# An antibody Fv against FAD synthase

The starting design was an antibody Fv that sat on FAD synthase from Mesangiospermae (possibly one domain of the enzyme), touching it with both chains.

Target: MEIDKAIRESDDRRLKTKYNNAINVIQRTLALYSIEEVAFSFNGGKDSTVLLHLLRAGYFLHKGEQSCSNGSLTFPIRTIYFESNSAFPEINSFTYDTASKYVLQLDIIRSDFKSGLEALLNAKPIRAIFLGVRIGDPTAVGQEQFSPSSPGWPPFMRVNPILDWSYRLLINNKLFGFIGF

Starting design: VH: DVQLQESGPSLVKPSQTLSLTCSVTGDSSSGDYLSWIRKFPGNRLEYMGYVDFFGFEGYNPSLKSRISITRDTSKNQYYLDLNSVTTEDTATYYCANDRHDYWGQGTLVTVSA VL: DIVLTQSPATLSVTPGNSVSLSCRASQSSEDSLHWYQQKSHESPRLLIKYEDFLESGIPSRFSGSGSGTDFTLSINSVETEDFGMYFCQQNDKSGITFGGGTKLEIK

Modelled complex:
């Protein structure tokens, strides 16, 4: 919740608007899907790290709306990491450290990502995956805030809460300073 | 550093399928997707499409009926198939990484009877 | 699709002088305009990303400016290695397009 307070106290109206919109997308997703049905794709990059902190805020707000008797205010964000065998060791280390620090429920898929994702979705009731996709990247072509998976892939909904975030907004000093980049 | 290299035939006959491979070495986790771009005679560049690690493909609408971009993560290779080529598909074909800061050397493909 | 119009088509300059290259978009693409250099028989090289962010390893004599539909690549004190083609590119939800290019040549 510290990021939510920091942004709401900011005098940057564009940041506030973009933040509120991203949180609304996350809360709408958590209203449409149960917690067990949502996952987050984390790759250790800036976009997915910003999205992680937005998800932590959105999950906290959603949990505050639920009459939950689990005895805990925290529940782990189900997180998928696609580990390339050619990735730098530093990226893997950052991912594992981040998962430990924020108590992420990490599922790792190595090689044959399509088959690995099929196996994961067959074993768990995942129906929506949060992604750090932005319009400025080529991957945004053909995507909306909610976009079905590609034909020939396992069915799930891609959810893009920061789709309309600019690179300039993503590297905003207030946001970077808060999340430790 | 990331290195990209295109390979495939330099000559293709009209109505055939143009098939190219992009081999990637030194990849990092920031390489979430790969793009294909071509340069026509006369220095016009055209974005063709991409494939990401989820297998989501995005194609230039002018090519959508003829193009397929796929990947093999075990070989770290990406493939371009362009069906039913004509002489207007003669171009230098490039692959580029997700941020377009690394490009392959390019391969000239001539479509001629 | 967003049409990018680059001008001039050719720009002749004596090394040591400064130049500005223009890219005009048919409509705004908001924070998604990039610049590339391509020398003869080479691949494109990213110079400037997101209007004015200099790519790592690119000399500081290169700079980008502009917003909305009008964008400029500036080269202060042109060096002999700078001659070649320059392209702008935009990323928009409807697609990715390139400008027609500006040839920078020795005067």
């Amino acid at each position: 919740m510290e990021i939510d307070k920091a942004i709401r106290e900011s005098d940057d109206r564009r940041l506030k608007t973009k933040y509120n919109n991203a949180i609304n997308v996350i809360q709408r997703t958590l209203a449409l899907y149960s917690i067990e049905e949502v996952a987050f794709s984390f790759n250790g990059g800036k976009d997915s790290t910003v999205l992680l902190h937005l998800l932590r805020a959105g999950y906290f707000l959603h949990k505050g709306e639920q009459s939950c008797s689990n005895g805990s205010l925290t529940f782990p964000i189900r997180t998928i990491y696609f580990e390339s065998n050619s990735a730098f060791p530093e990226i893997n280390s950052f991912t594992y450290d981040t998962a430990s620090k924020y108590v992420l429920q990490l599922d790792i898929i190595r090689s044959d990502f399509k088959s690995g994702l099929e196996a994961l979705l067959n074993a768990k009731p995942i129906r929506a995956i949060f992604l750090g996709v932005r319009i400025g990247d080529p991957t945004a072509v053909g995507q909306e805030q909610f976009s079905p998976s590609s034909p020939g892939w396992p069915p799930f909904m891609r959810v893009n809460p920061i789709l309309d975030w600019s690179y300039r907004l993503l590297i905003n000093n207030k946001l970077f300073g808060f999340i430790g980049f | 550093d990331v290195q990209l290299q295109e390979s495939g035939p330099s000559l293709v006959k009209p109505s055939q399928t143009l098939s190219l491979t992009c081999s990637v070495t030194g990849d990092s986790s920031s390489g979430d997707y790969l793009s294909w771009i071509r340069k026509f005679p006369g220095n016009r560049l055209e974005y063709m499409g991409y494939v990401d690690f989820f297998g989501f493909e995005g194609y230039n609408p002018s090519l959508k009926s003829r193009i397929s971009i796929t990947r093999d993560t075990s070989k770290n290779q990406y493939y371009l198939d362009l069906n039913s080529v004509t002489t207007e598909d003669t171009a230098t074909y490039y692959c580029a990484n997700d941020r377009h800061d690394y490009w392959g050397q390019g391969t000239l493909v001539t479509v001629s009877a | 699709d967003i049409v990018l119009t680059q001008s001039p088509a050719t720009l002749s300059v004596t090394p040591g002088n400064s130049v500005s290259l223009s890219c005009r978009a048919s409509q705004s693409s908001e924070d998604s305009l990039h610049w590339y250099q391509q020398k003869s028989h080479e691949s494109p090289r990213l110079l400037i990303k997101y209007e004015d962010f200099l790519e790592s390893g690119i000399p500081s004599r290169f700079s980008g400016s502009g917003s909305g539909t009008d964008f400029t690549l500036s080269i202060n004190s042109v060096e002999t290695e700078d001659f070649g083609m320059y392209f702008c590119q935009q990323n928009d939800k409807s697609g990715i397009t390139f400008g027609g290019g500006t040839k920078l040549e020795i005067k």

Numbering is sequential along each chain; binder residues are marked heavy or light, and all others are the target's. Heavy Phe53 and Phe54 lay against a hydrophobic patch around Phe82, heavy Tyr33 and Tyr50 covered the loop at Pro138 and Thr139, and light Asp31, Glu51 and Asp52 formed salt bridges with Arg168.

All structures and binding changes here were computed by a model, not observed. Each variant was compared with its parent, the best design up to that point.

## The central loop and the light-chain edge

Changing heavy aspartate 32 to tyrosine and heavy tyrosine 50 to tryptophan was predicted to impair binding. Heavy Tyr32 kept a hydrogen bond to Asn43, but heavy Trp50 traded bonds to the Thr139 and Val141 backbone for one to Pro138. Losing the tyrosine hydroxyl may have mattered, though neither substitution was tested alone.

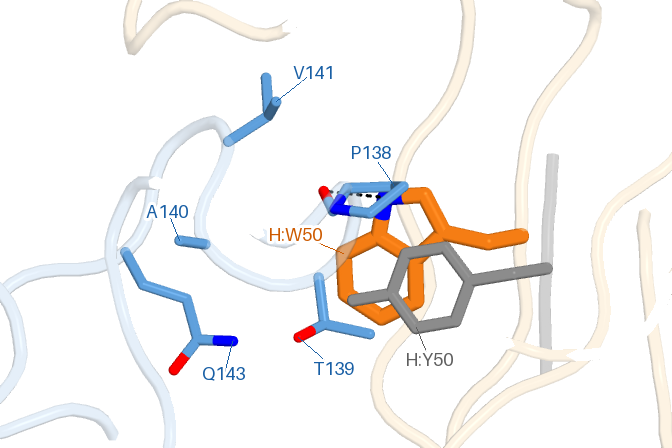
Heavy tyrosine 50 to tryptophan beside Pro138, Thr139 and Val141, with the old side chain gray, the new orange and target residues blue. Dashes in these pictures mark polar contacts in a single prediction; the text goes by what most predictions agree on, which may be fewer bonds.

Light glutamate 30 to aspartate left predicted binding about the same. The shorter acid gained a salt bridge with Arg14, perhaps offset by the loss of light Lys93's bridge to Glu144 and heavy Phe54's backbone bond to Trp153.

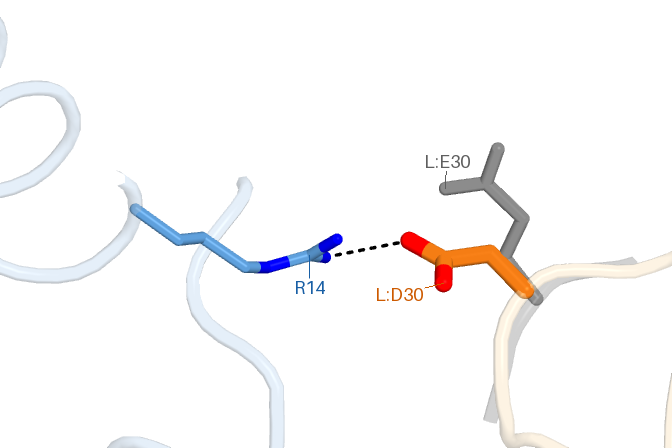
Light glutamate 30 to aspartate near Arg14.

Light asparagine 91 to threonine was not expected to shift affinity either. Threonine, also small and polar, preserved the packing and backbone hydrogen bond at Gly136.

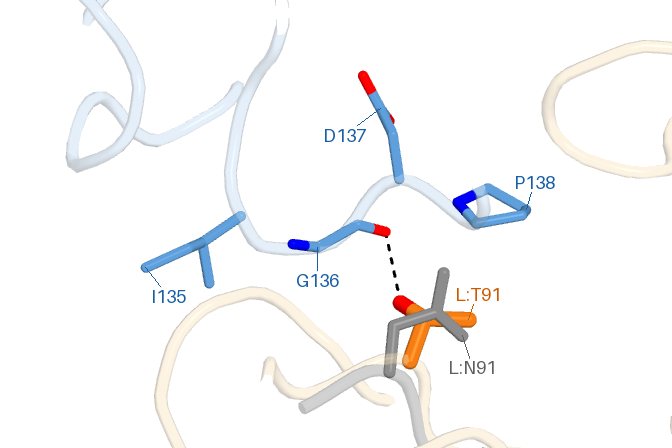
Light asparagine 91 to threonine beside Ile135 through Pro138.

## CDR-H2 and the hydrophobic patch

With heavy phenylalanine 53 to methionine, the design was more likely to bind, by the model. Methionine touched Phe82 and Phe113 as the ring had, but its flexibility may have let the loop settle: heavy Asp52 gained a salt bridge with Arg158, and heavy Tyr50 packed against Val141. This variant became the parent.

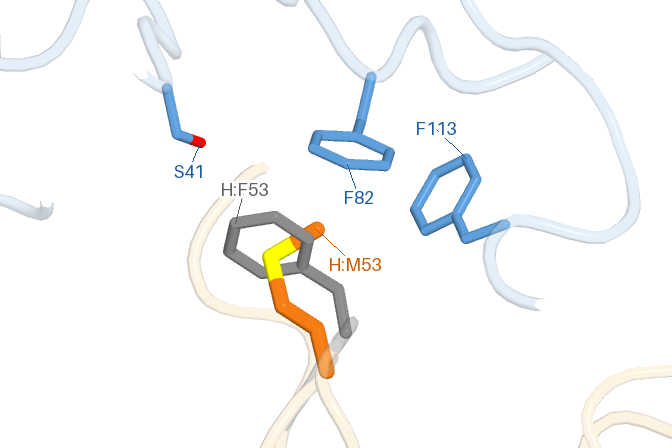
Heavy phenylalanine 53 to methionine beside Phe82 and Phe113.

Heavy aspartate 52 to leucine was predicted to impair binding severely. Leucine rested on Thr139 but could not pair with Arg158, and heavy Tyr50 lost its packing on Val141. A nonpolar side chain probably suited this polar spot poorly.

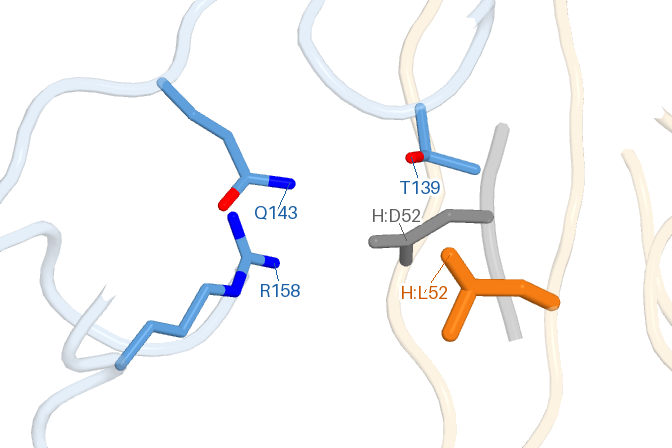
Heavy aspartate 52 to leucine among Thr139, Gln143 and Arg158.

Together, heavy tyrosine 33 to proline and heavy phenylalanine 54 to isoleucine were expected to reduce affinity. Heavy Pro33 still met Thr139, while heavy Ile54 kept Phe82 and reached Trp153 but gave up Leu117, Leu131 and Phe156. Isoleucine may have underfilled the patch, or proline may have strained its loop.

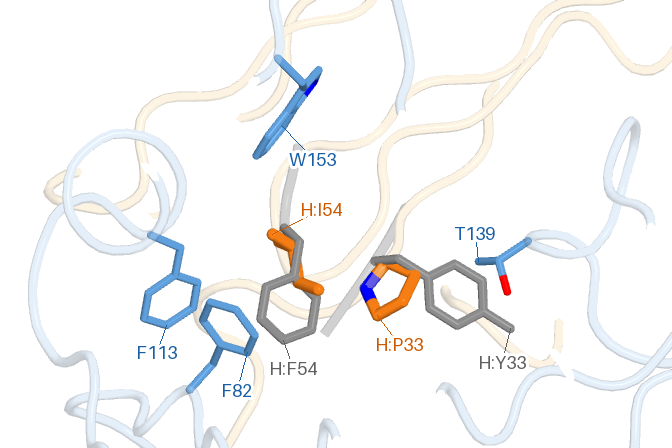
Heavy phenylalanine 54 to isoleucine and tyrosine 33 to proline near Phe82, Thr139 and Trp153, with the old binder laid onto the new pose.

Heavy tyrosine 59 to threonine with light isoleucine 96 to asparagine made little predicted difference. Heavy position 59 had no stable contact either way. Light Asn96 stayed against Val141 and replaced packing on Pro138 with a hydrogen bond to its backbone, apparently an even trade.

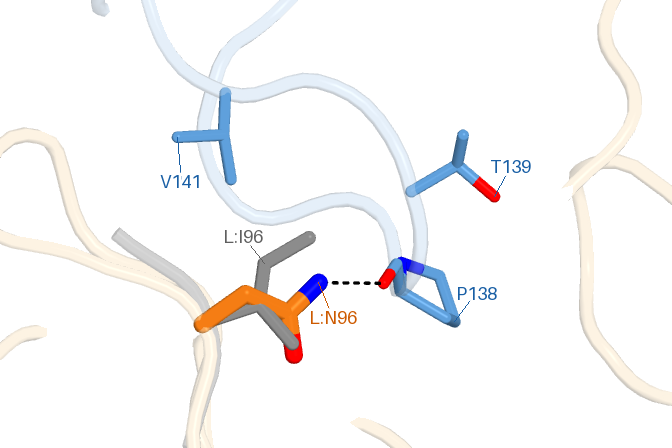
Light isoleucine 96 to asparagine beside Pro138 and Val141.

Heavy phenylalanine 54 to tryptophan, paired with heavy aspartate 98 to glycine, was predicted to improve binding. The larger ring left Phe82 but retained Leu117, Leu131 and Phe156 and added Ser41, Phe113 and Ile129. Heavy position 98 only grazed Pro138 before and after. Fuller packing seemed the likelier cause, although removing the charge could have contributed. Both substitutions were carried forward.

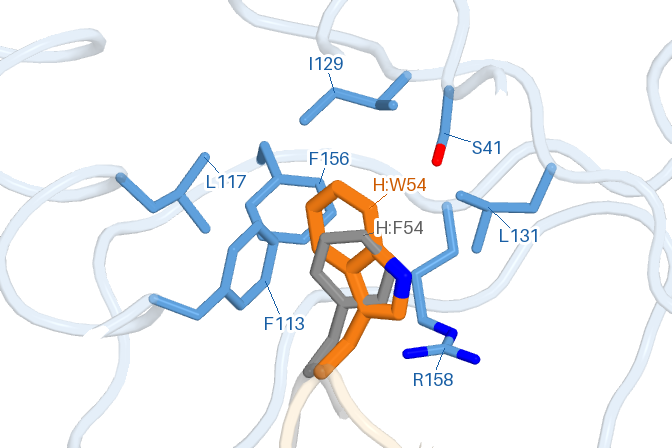
Heavy phenylalanine 54 to tryptophan among Phe113, Leu117, Ile129, Leu131 and Phe156.

## The rim and the loop from Ile135 to Gln143

Expected affinity held steady with heavy aspartate 32 to leucine and light lysine 93 to threonine. Heavy Leu32 packed against Phe82, which the aspartate had only brushed, and light Thr93 touched Ile135 as lysine had. Neither charge appeared essential.

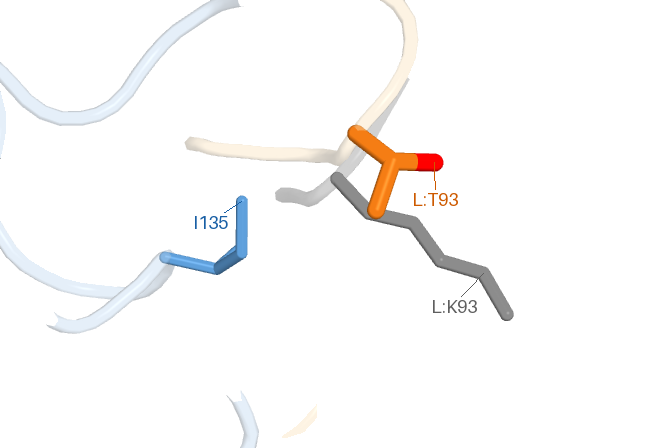
Light lysine 93 to threonine beside Ile135.

Heavy serine 28 to glycine plus heavy glycine 98 to serine was about as likely to bind as the parent, by the model. Heavy position 28 bonded to Ser86 through its backbone, which needs no side chain, and heavy Ser98 remained at the fringe of Pro138.

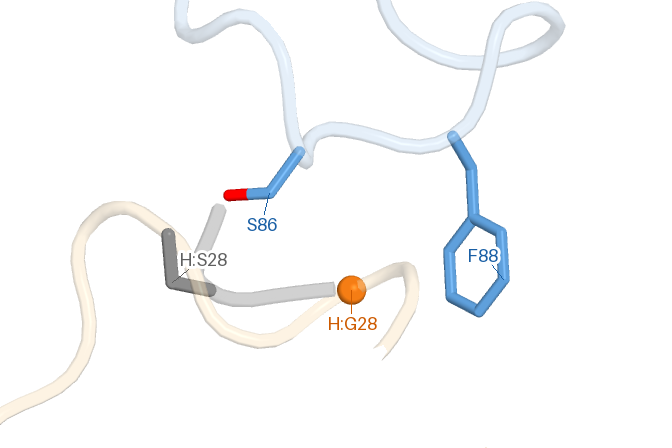
Heavy serine 28 to glycine near Ser86 and Phe88, with the old binder laid onto the new pose.

Combining heavy phenylalanine 56 to tyrosine with light asparagine 91 to lysine made the design less likely to bind, by the model. Heavy Tyr56 kept Gln143 and Arg158 but lost Gly142, and light Lys91 gave up the backbone bond to Gly136. Heavy Tyr50 also lost its Gln143 bond and Val141 packing. The long, charged lysine may have fitted poorly, but the hydroxyl could share the blame.

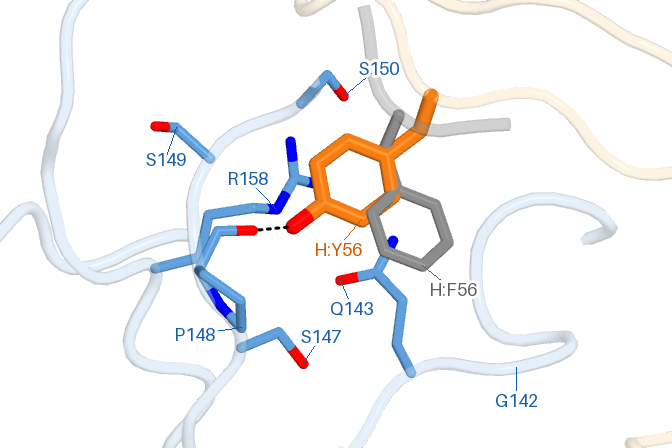
Heavy phenylalanine 56 to tyrosine near Gly142, Gln143 and Arg158.

Heavy tyrosine 33 to phenylalanine and light glycine 95 to alanine had no clear effect on predicted binding. The ring still lay on Thr139, suggesting its hydroxyl was dispensable, and light Ala95, like glycine, scarcely reached Val141.

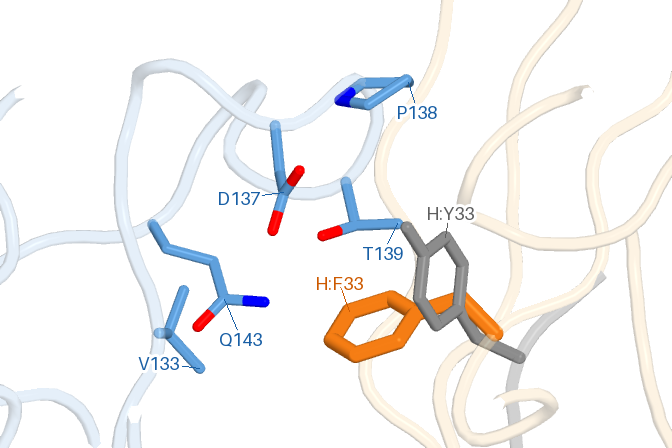
Heavy tyrosine 33 to phenylalanine beside Pro138 and Thr139.

Heavy tyrosine 33 to alanine with heavy glycine 58 to phenylalanine was expected to enhance affinity. Alanine sufficed to touch Thr139, and heavy Phe58 packed against Val141, which glycine had hardly reached. New backbone bonds linked heavy Gly98 to Thr139 and heavy Trp54 to Arg158, although heavy Asp52 lost its salt bridge. Redistributing bulk may have seated the target loop better, with neither substitution's share known. This became the parent.

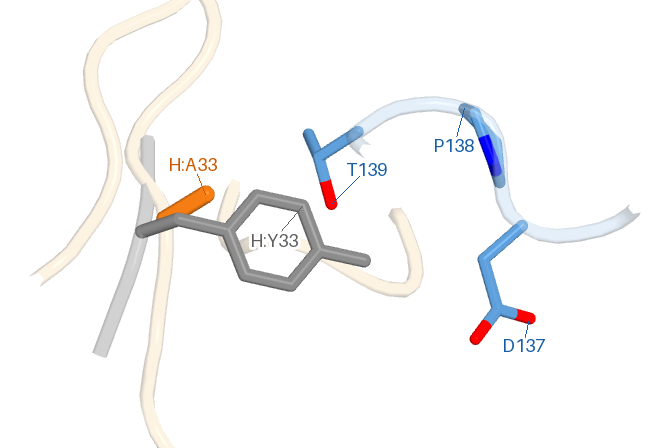
Heavy tyrosine 33 to alanine beside Asp137, Pro138 and Thr139.

Predicted binding barely moved with light asparagine 91 to valine and light aspartate 92 to lysine. Light Val91 exchanged hydrogen bonds to the backbone of Ile135, Gly136 and Asp137 for packing on Gly136 and Pro138, while light position 92 stayed peripheral. Compact size may have mattered more than polarity at light position 91.

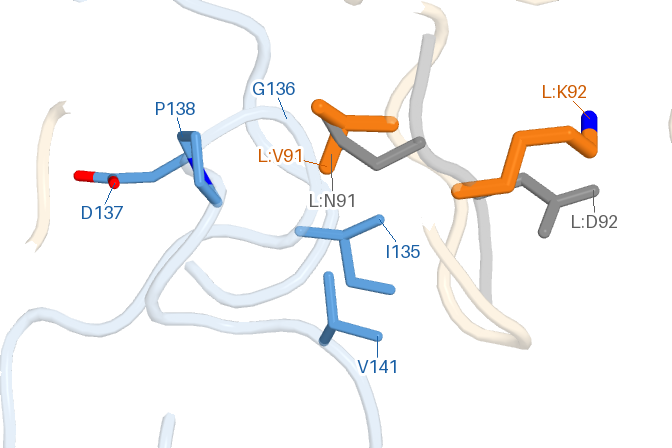
Light asparagine 91 to valine and aspartate 92 to lysine along Ile135 through Pro138 and Val141.

## Small residues in CDR-H1, CDR-H2 and CDR-L1

Heavy glycine 31 to proline was expected to leave affinity essentially unchanged. Neither residue made lasting contact with the target, and the loop seemed to tolerate the stiffer backbone.

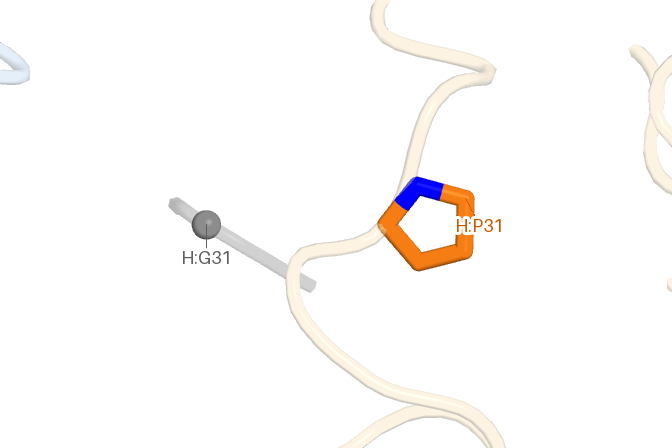
Heavy glycine 31 to proline, with the old binder laid onto the new pose and no target residue close enough to draw.

Heavy glycine 55 to alanine together with light serine 32 to isoleucine was predicted to impair binding. Heavy Ala55 kept its backbone bond to Ser150 and added packing on Ser149, Trp153 and Phe156. Light Ile32 lost serine's faint contact with Gly136, and light Asp31 lost its bond to Ser166. The contacts did not clearly explain the result; strain from replacing glycine was one possibility.

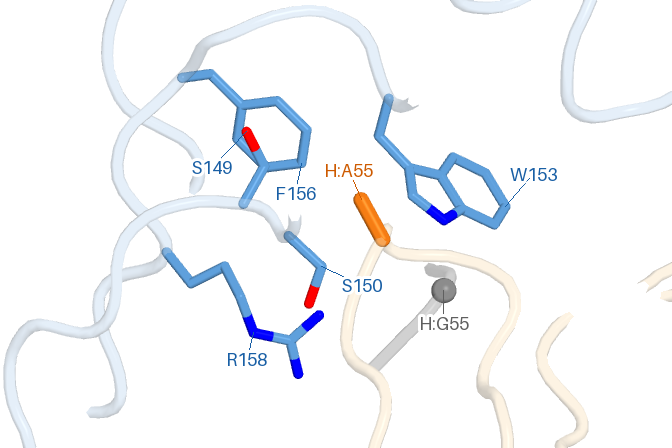
Heavy glycine 55 to alanine near Ser149, Ser150, Trp153 and Phe156.

## The whole interface

The best design overall carried heavy Ala33, Met53, Trp54, Phe58 and Gly98 with the original light chain. It was far more likely to bind than the start, by the model, and its interface was predicted with confidence.

Final design: VH: DVQLQESGPSLVKPSQTLSLTCSVTGDSSSGDALSWIRKFPGNRLEYMGYVDMWGFEFYNPSLKSRISITRDTSKNQYYLDLNSVTTEDTATYYCANGRHDYWGQGTLVTVSA VL: DIVLTQSPATLSVTPGNSVSLSCRASQSSEDSLHWYQQKSHESPRLLIKYEDFLESGIPSRFSGSGSGTDFTLSINSVETEDFGMYFCQQNDKSGITFGGGTKLEIK

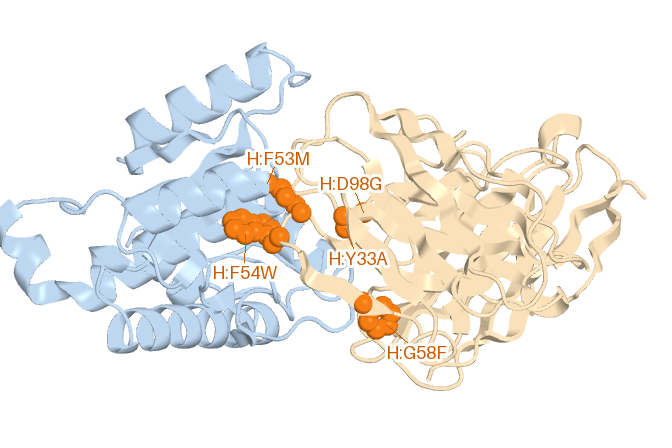
The final complex, with the target pale blue, the binder pale orange and side chains that differ from the start as orange spheres.

The predictions favored an interface built on CDR-H2: flexible, hydrophobic methionine at heavy 53 against Phe82 and Phe113, a large aromatic at heavy 54 against Leu117, Ile129, Leu131 and Phe156, and aspartate at heavy 52 near Gln143 and Arg158, even without a constant salt bridge. Along the central loop, they favored heavy Tyr50 bonding to the backbone, small heavy Ala33 paired with aromatic heavy Phe58, and a compact residue at light 91. Light Asp31, Glu51 and Asp52 complemented Arg168, with light Tyr50 and Phe53 on Tyr167, though none of these was varied.

The clearest thing to avoid was leucine at heavy 52. Proline at heavy 33, tryptophan at heavy 50, isoleucine at heavy 54, alanine at heavy 55 and lysine at light 91 were suspect too, as were their partner substitutions, but each was seen only in a pair. Extra contacts at the rim did little on their own for predicted affinity.